How can a binder grip a surface where acidic side chains lie among small nonpolar groups and exposed loop backbone? That is the chemical problem posed by this site on a TNase-like domain-containing protein from the Bacteroidota/Chlorobiota group.

Target sequence: MQPAYRYHAVVASVYDGDTFRANVDLGFMTWIKNVNFRMFGIDTPELRGVPAAEKEAGYAARDRVLELMPVGAEVLIESTKVGKYGRYLADVYREIDGVEVHVNQTLIDEGHAVPYLV

Starting design, a 74-residue minibinder: QEEEEDDLSDEEVERAFERIKALVAAGNVPAAVAEIRRLAERRTKSARSAGFAVLPKMPPSDRSEVIELIQELR

Predicted structure:
Amino acid sequence: MQPAYRYHAVVASVYDGDTFRANVDLGFMTWIKNVNFRMFGIDTPELRGVPAAEKEAGYAARDRVLELMPVGAEVLIESTKVGKYGRYLADVYREIDGVEVHVNQTLIDEGHAVPYLV
Amino acid sequence: QEEEEDDLSDEEVERAFERIKALVAAGNVPAAVAEIRRLAERRTKSARSAGFAVLPKMPPSDRSEVIELIQELR
């Protein structure tokens, strides 16, 4: 049985379709602020290093993340790994209208992301 | 004949985007995939961007080949 690493968190900022920061509740009245996360298992369009005409998909993905988990939203983060560049890898869940929404999978289901297995 | 002479201009890339979007809108997925692959021969990042640009505009049943291509171009 593996440990479960599930945390209540509050969205602090969204950089693009797969990168965001959050304030993480560790329990015992303890928080880590502004932790940098990458959404686990997905890849989204780039916002940098491409001409402006090619950024439409990247903005659409980022905007959809902001709809699903706006700044200040409460989310549940499951994170068991750290990526190559010091970002924690996360599955992100939010309850919307009584339904648990898996944000990572929603982006794939809507065509904003593709699966990415690292 | 050097590889430098084969680089595409930003204008040529934009026209390729327009062709790819038009082919997807017409439902011609095989032709759209072929155009993305042609673009990828010279401008890999732009080809990836083109795949992502059309992906949400496609019915889910049509997406698999474009998804695979985006993953190949990573």
């Amino acid at each position: 049985m593996q440990p479960a690493y599930r945390y209540h968190a509050v969205v602090a900022s969204v950089y693009d379709g797969d990168t965001f920061r959050a304030n993480v509740d560790l329990g015992f009245m303890t928080w880590i602020k502004n932790v940098n996360f990458r959404m686990f298992g997905i890849d989204t369009p780039e916002l940098r290093g491409v001409p402006a005409a090619e950024k439409e998909a990247g903005y659409a993905a980022r905007d959809r993340v902001l709809e699903l988990m706006p700044v200040g939203a409460e989310v549940l983060i499951e994170s068991t790994k750290v990526g190559k560049y010091g970002r924690y890898l996360a599955d992100v869940y939010r309850e919307i209208d009584g339904v648990e929404v898996h944000v990572n999978q929603t982006l794939i289901d809507e065509g904003h992301a593709v699966p990415y297995l690292v | 004949q050097e590889e430098e002479e084969d680089d595409l201009s930003d204008e040529e890339v934009e026209r390729a985007f327009e062709r790819i979007k038009a082919l997807v809108a017409a439902g011609n997925v095989p032709a759209a995939v072929a155009e993305i692959r042609r673009l990828a021969e010279r401008r890999t990042k732009s080809a990836r961007s083109a795949g992502f640009a059309v992906l949400p505009k496609m019915p889910p049943s049509d997406r698999s080949e474009v998804i695979e291509l985006i993953q190949e171009l990573r």

All structures and outcomes here are computed, not measured in a laboratory. Each trial makes swaps in the reference, the best design so far, which is initially the starting design. Residues belong to the binder unless labelled as the target's.

## Trial 1

Q: What do K21→R, L55→H and R63→D do to predicted binding?

A: It becomes far weaker. In the reference, K21 forms a salt bridge with target E56, L55 rests on target G111, and R63 hydrogen-bonds to the backbone of target D109. The variant cannot be placed reliably, and no single swap can be blamed.

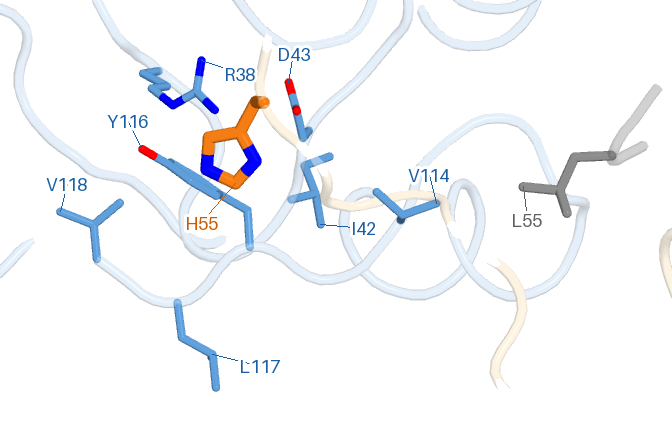
L55→H overlaid on the reference pose near target D43, V114 and Y116, with the old side chain gray, the new orange and target residues blue. Each close-up shows one of several predicted models, with close polar atoms joined by dashes; a bond that most other predictions lack is treated as absent in the text.

## Trial 2

Q: Is S49→A expected to increase affinity?

A: No, a decrease is expected. In helix 3, serine grazes target V50 and E54, whereas alanine meets target P51, A53 and E54, and R48 gains a salt bridge to target E54. These gains leave the decline unexplained.

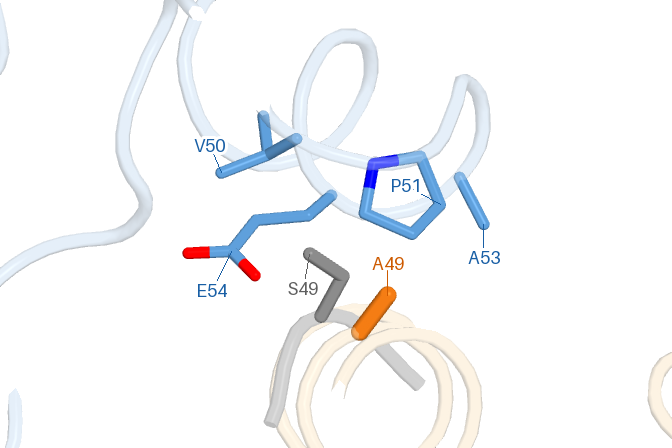
S49→A beside target V50, P51, A53 and E54.

## Trial 3

Q: Is the F17→I variant predicted to bind better, worse or the same?

A: Better, and it becomes the reference. This helix 1 position shifts from target E54 to target P51, while R63 gains contact with target E110. Proline's nonpolar ring may be a more suitable partner than charged glutamate.

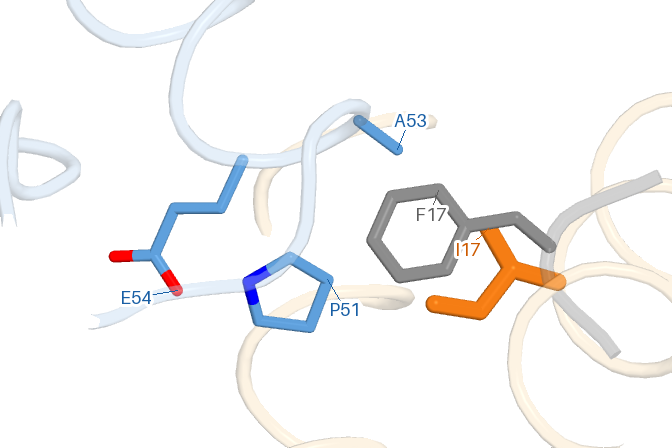
F17→I beside target P51, A53 and E54.

## Trial 4

Q: Is the binder improved by F52→W?

A: It appears not; predicted binding is about level. In helix 3, tryptophan keeps phenylalanine's contacts with target D43, T44, P45 and V114 and adds target E54 and A113. I17 loses target P51, possibly offsetting the gain.

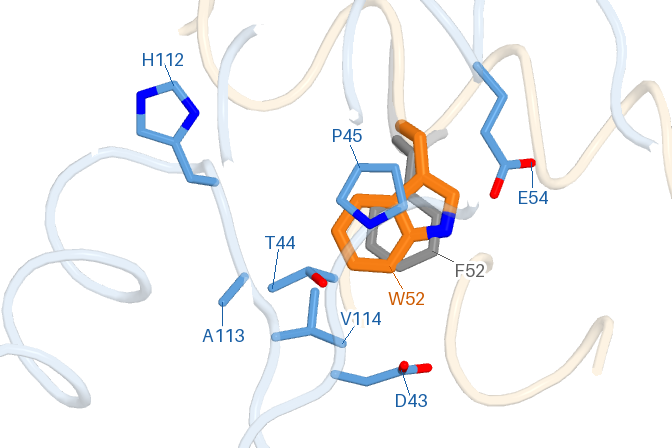
F52→W among target D43, T44, P45, E54 and V114.

## Trial 5

Q: What consequence do I17→M, F52→L and Q71→W have?

A: Predicted binding becomes much weaker. Methionine adds target A53, but leucine loses target D43, T44 and V114. In helix 4, tryptophan forfeits Q71's hydrogen bond to the backbone of target P115, and I67 leaves target V114. Any of these losses could matter.

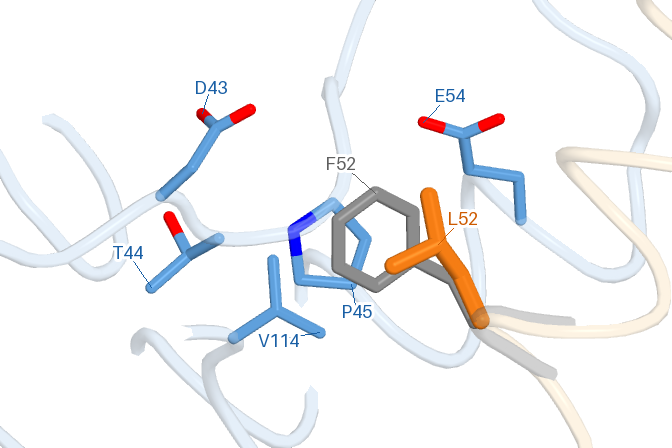
F52→L among target D43, P45, E54 and V114.

## Trial 6

Q: Are A53→R, I70→Q and Q71→V expected to raise affinity?

A: No, a large drop is expected. The original residues meet target A53, V114 and P115, respectively; the variant has no dependable placement. Lost nonpolar packing or valine's inability to make Q71's hydrogen bond may contribute.

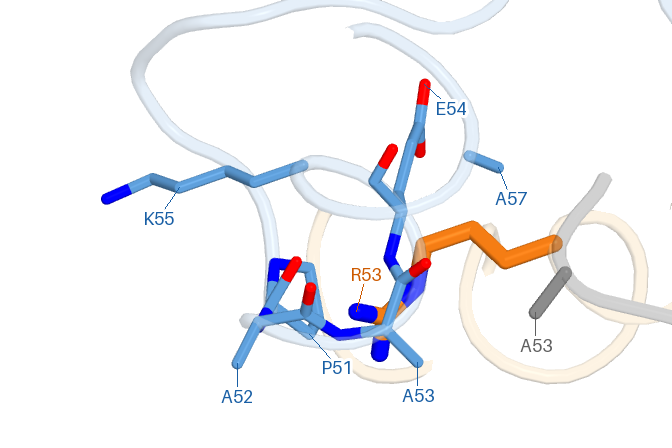
Binder A53→R overlaid on the reference pose near target A53, E54 and A57.

## Trial 7

Q: With S46→H, F52→I and I70→D, is modelled binding better, worse or the same?

A: Far worse, with no trustworthy bound arrangement. S46 only brushes target P51 in the reference, but F52 and I70 both lie against target V114. Shrinking one and charging the other plausibly disrupts that packing.

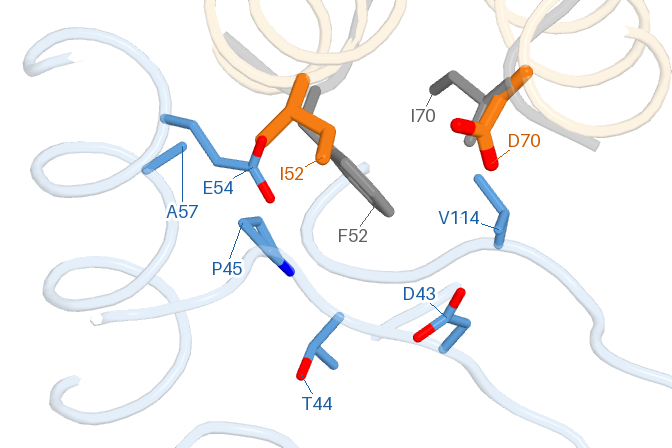
F52→I and I70→D overlaid on the reference pose near target D43, P45 and V114.

## Trial 8

Q: Do F52→S, L55→Q and R63→S improve the binder?

A: It appears not; predicted binding worsens sharply, and the docking is uncertain. Polar groups replace the nonpolar ones covering target P45 and G111, and serine probably cannot match R63's reach to the backbone of target D109 and E110. The effects cannot be separated.

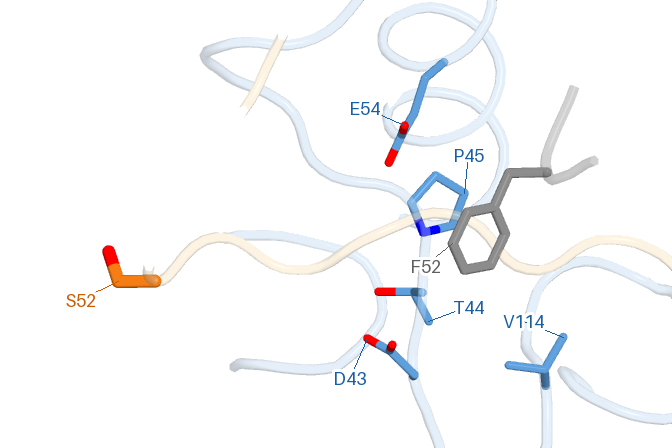
F52→S overlaid on the reference pose near target D43, P45 and V114.

## Trial 9

Q: What does S49→A do now that the reference carries I17?

A: Predicted binding is essentially unchanged. Alanine gives up serine's hydrogen bond to target E54 and picks up target A53, while neighbouring contacts reshuffle. Comparison with trial 2 suggests that this swap's effect depends on position 17.

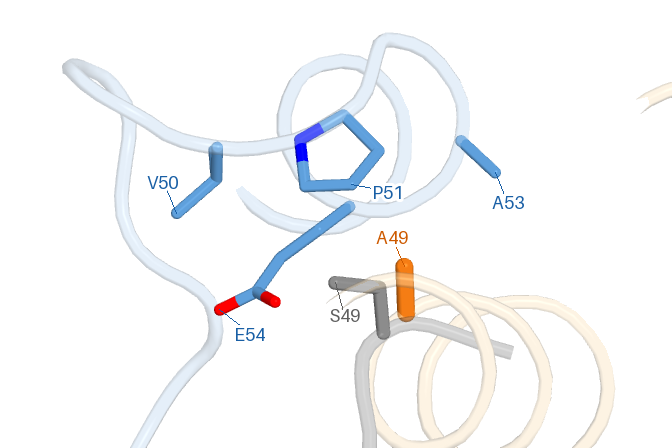
S49→A beside target V50, P51, A53 and E54.

## Trial 10

Q: Is S46→A expected to increase affinity?

A: No, little change is expected. This helix 3 serine skims target P51 and alanine makes no lasting contact, so the hydroxyl seems dispensable here.

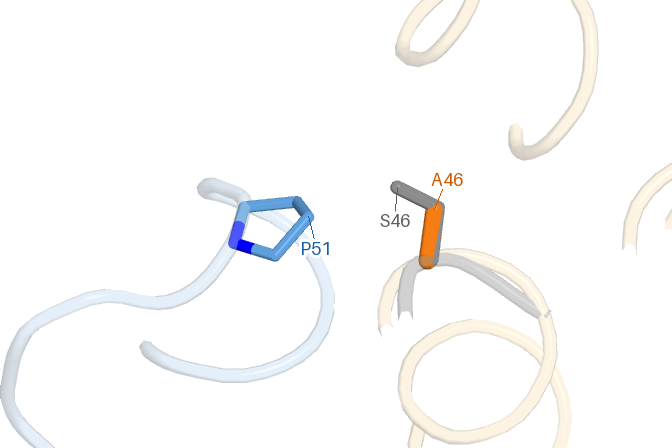
S46→A near target P51.

## Trial 11

Q: How does a variant with I17→F, R63→L and Q71→A compare with the reference?

A: It is predicted to bind far worse. Phenylalanine touches target P51 and A53, but leucine and alanine lose the hydrogen bonds to the backbone of target D109, E110 and P115. That loss is a plausible cause, though undoing trial 3 may also contribute.

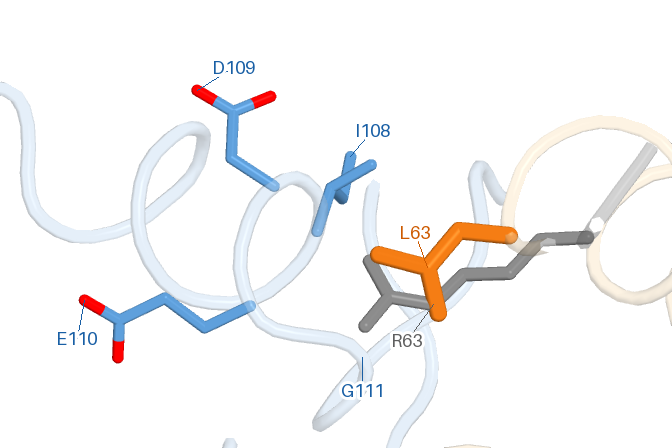
R63→L beside target I108, D109, E110 and G111.

## Trial 12

Q: Is the binder improved by D7→N, S46→A and S49→A?

A: It appears not; the prediction hardly moves. Loop position 7 stays off the target, and position 46 remains marginal. Position 49 loses its hydrogen bond to target E54, while R48 gains a salt bridge there, perhaps compensating.

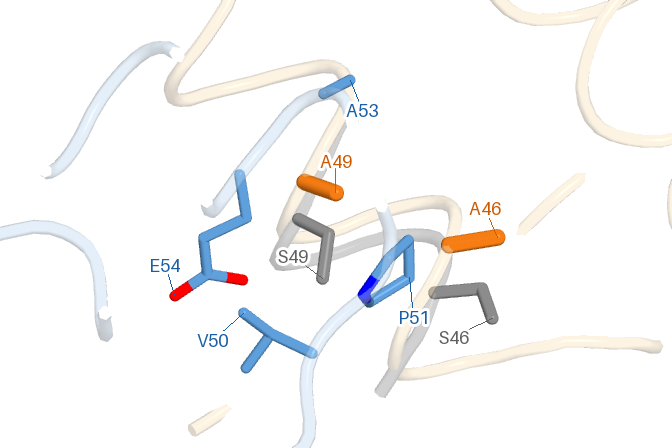
S49→A and S46→A near target V50, P51, A53 and E54.

## Trial 13

Q: What consequence do S49→A, F52→W and I70→V have?

A: Predicted binding becomes stronger, and all three swaps enter the reference. A49 trades the hydrogen bond to target E54 for contact with target A53, W52 adds target E54 and A113, and V70 retains target V114. R48's salt bridge moves from target D43 to target E54, and I17 shifts to target A53. The first two swaps are individually neutral in this background, so the gain may come from valine or from the combination.

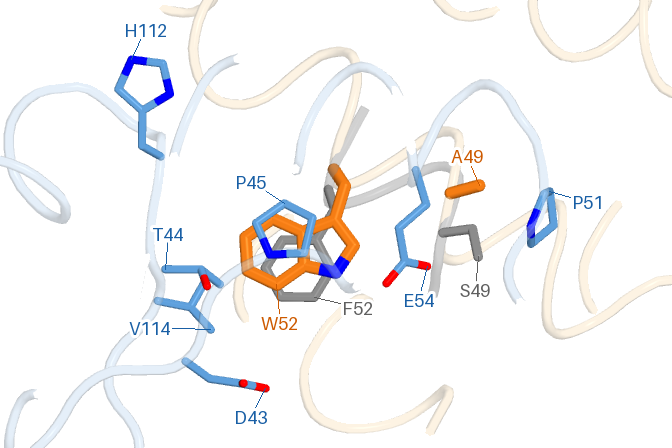
F52→W and S49→A among target D43, P45, P51, E54 and V114.

## Trial 14

Q: Is I17→K expected to raise affinity?

A: No, it is expected to fall. Isoleucine sits against target A53, which lysine scarcely reaches. A flexible, charged side chain probably makes a poor partner for that methyl group.

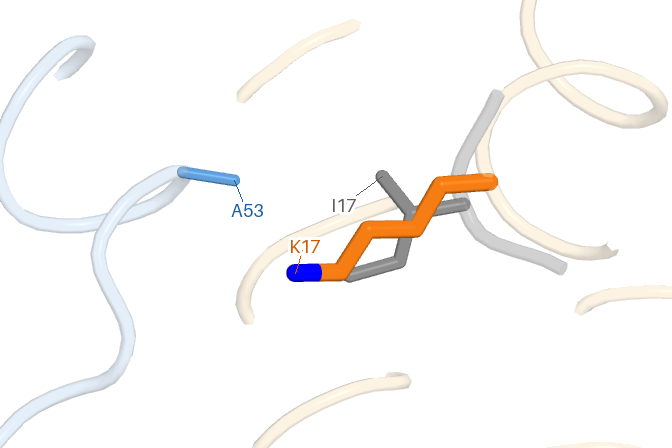
I17→K near target A53.

## Trial 15

Q: Does binder A53→N make predicted binding better, worse or the same?

A: About the same. In helix 3, alanine grazes target A53 and A57; asparagine hydrogen-bonds to target E56 and the backbone of target A53. These bonds may merely repay the cost of shedding water.

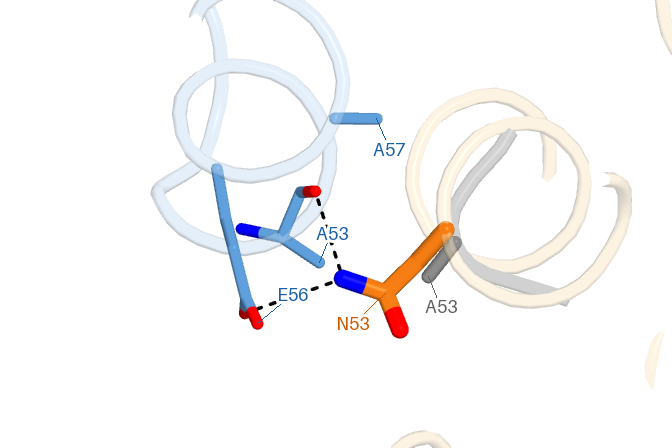
Binder A53→N beside target A53, E56 and A57.

## Trial 16

Q: Is the binder improved by I67→Q?

A: It appears not; modelled binding worsens. Both side chains reach from helix 4 to target V114, but a polar amide probably suits valine less well. I17 also loses target A53.

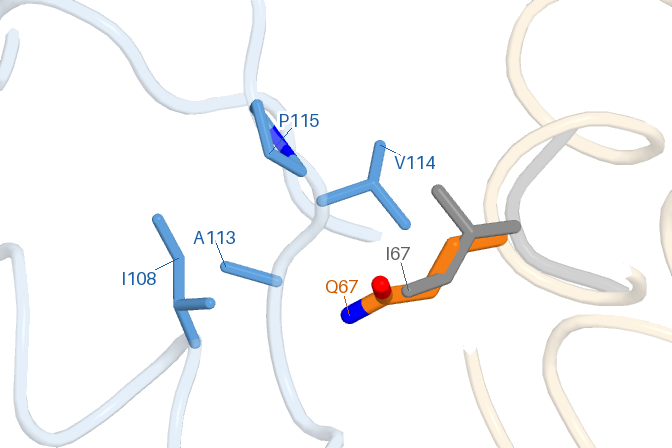
I67→Q beside target I108, A113, V114 and P115.

## Trial 17

Q: What does L55→A do to predicted binding?

A: It becomes weaker, although this helix 3 position still touches target G111 and R63 gains contacts. Glycine has no side chain, so leucine may fill space beside it that alanine leaves empty.

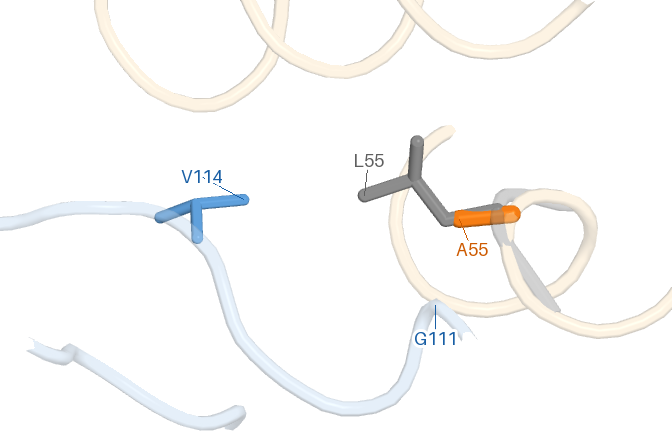
L55→A beside target G111 and V114.

## Trial 18

Q: Is I67→W expected to increase affinity?

A: No, a decrease is expected. Tryptophan keeps target V114 and adds target I108 and P115, but I17 loses target A53. The bulky ring may disturb how the binder sits.

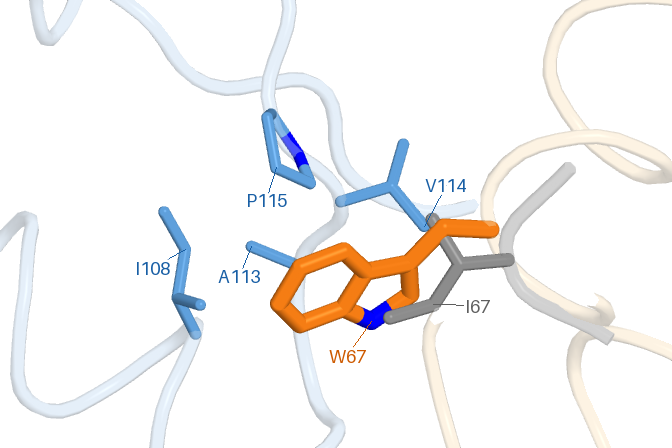
I67→W beside target I108, A113, V114 and P115.

## Trial 19

Q: With binder A53→I, is computed binding better, worse or the same?

A: About the same. Isoleucine settles against target E56 and A57, whereas alanine only skims the surface. As with asparagine, extra contact here brings no clear benefit.

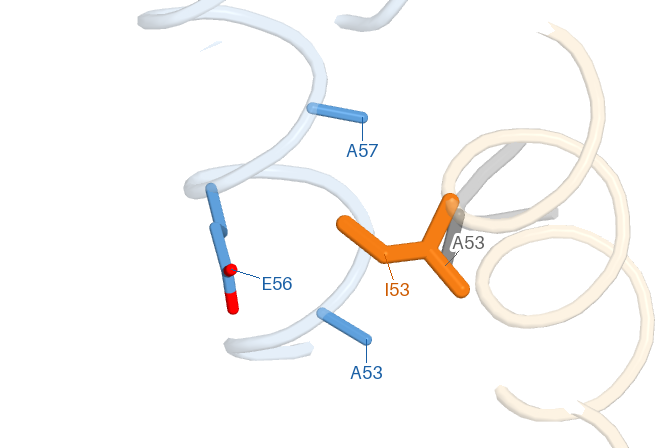
Binder A53→I beside target A53, E56 and A57.

## What the target wants

The best design overall comes from trial 13. It carries F17→I, S49→A, F52→W and I70→V, has a confidently modelled interface, and is predicted to bind better than the start.

Final sequence: QEEEEDDLSDEEVERAIERIKALVAAGNVPAAVAEIRRLAERRTKSARAAGWAVLPKMPPSDRSEVIELVQELR

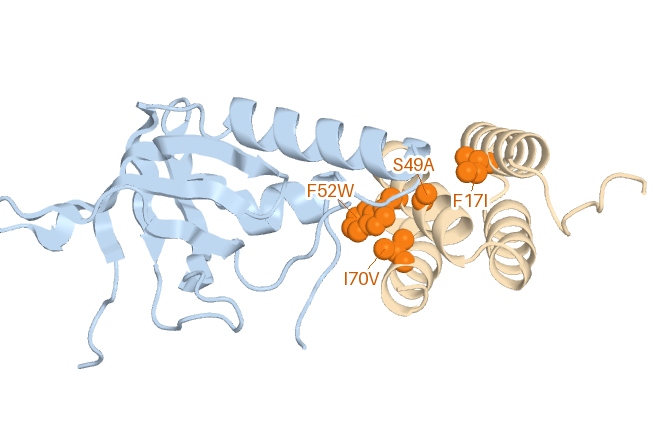
The final complex, with the target pale blue, the binder pale orange and side chains changed from the start as orange spheres.

The predictions favor an aromatic residue at binder position 52, spanning the target loops around P45 and V114, surrounded by aliphatic side chains: isoleucine at 17 near target P51 and A53, leucine at 55 over target G111, and isoleucine at 67 with valine or isoleucine at 70 against target V114. They also favor keeping R63 and Q71 as hydrogen-bond partners for the target backbone, although the case for 52, 63, 70 and 71 rests on combined swaps. R48 and R74 pair with target E54 and D43 but are never varied.

Positions 46 and 53 tolerate some change, and alanine at 49 depends on its neighbours. The predictions argue against lysine at 17, shrinking 55, and polar or oversized residues at 67, even when a swap adds contacts.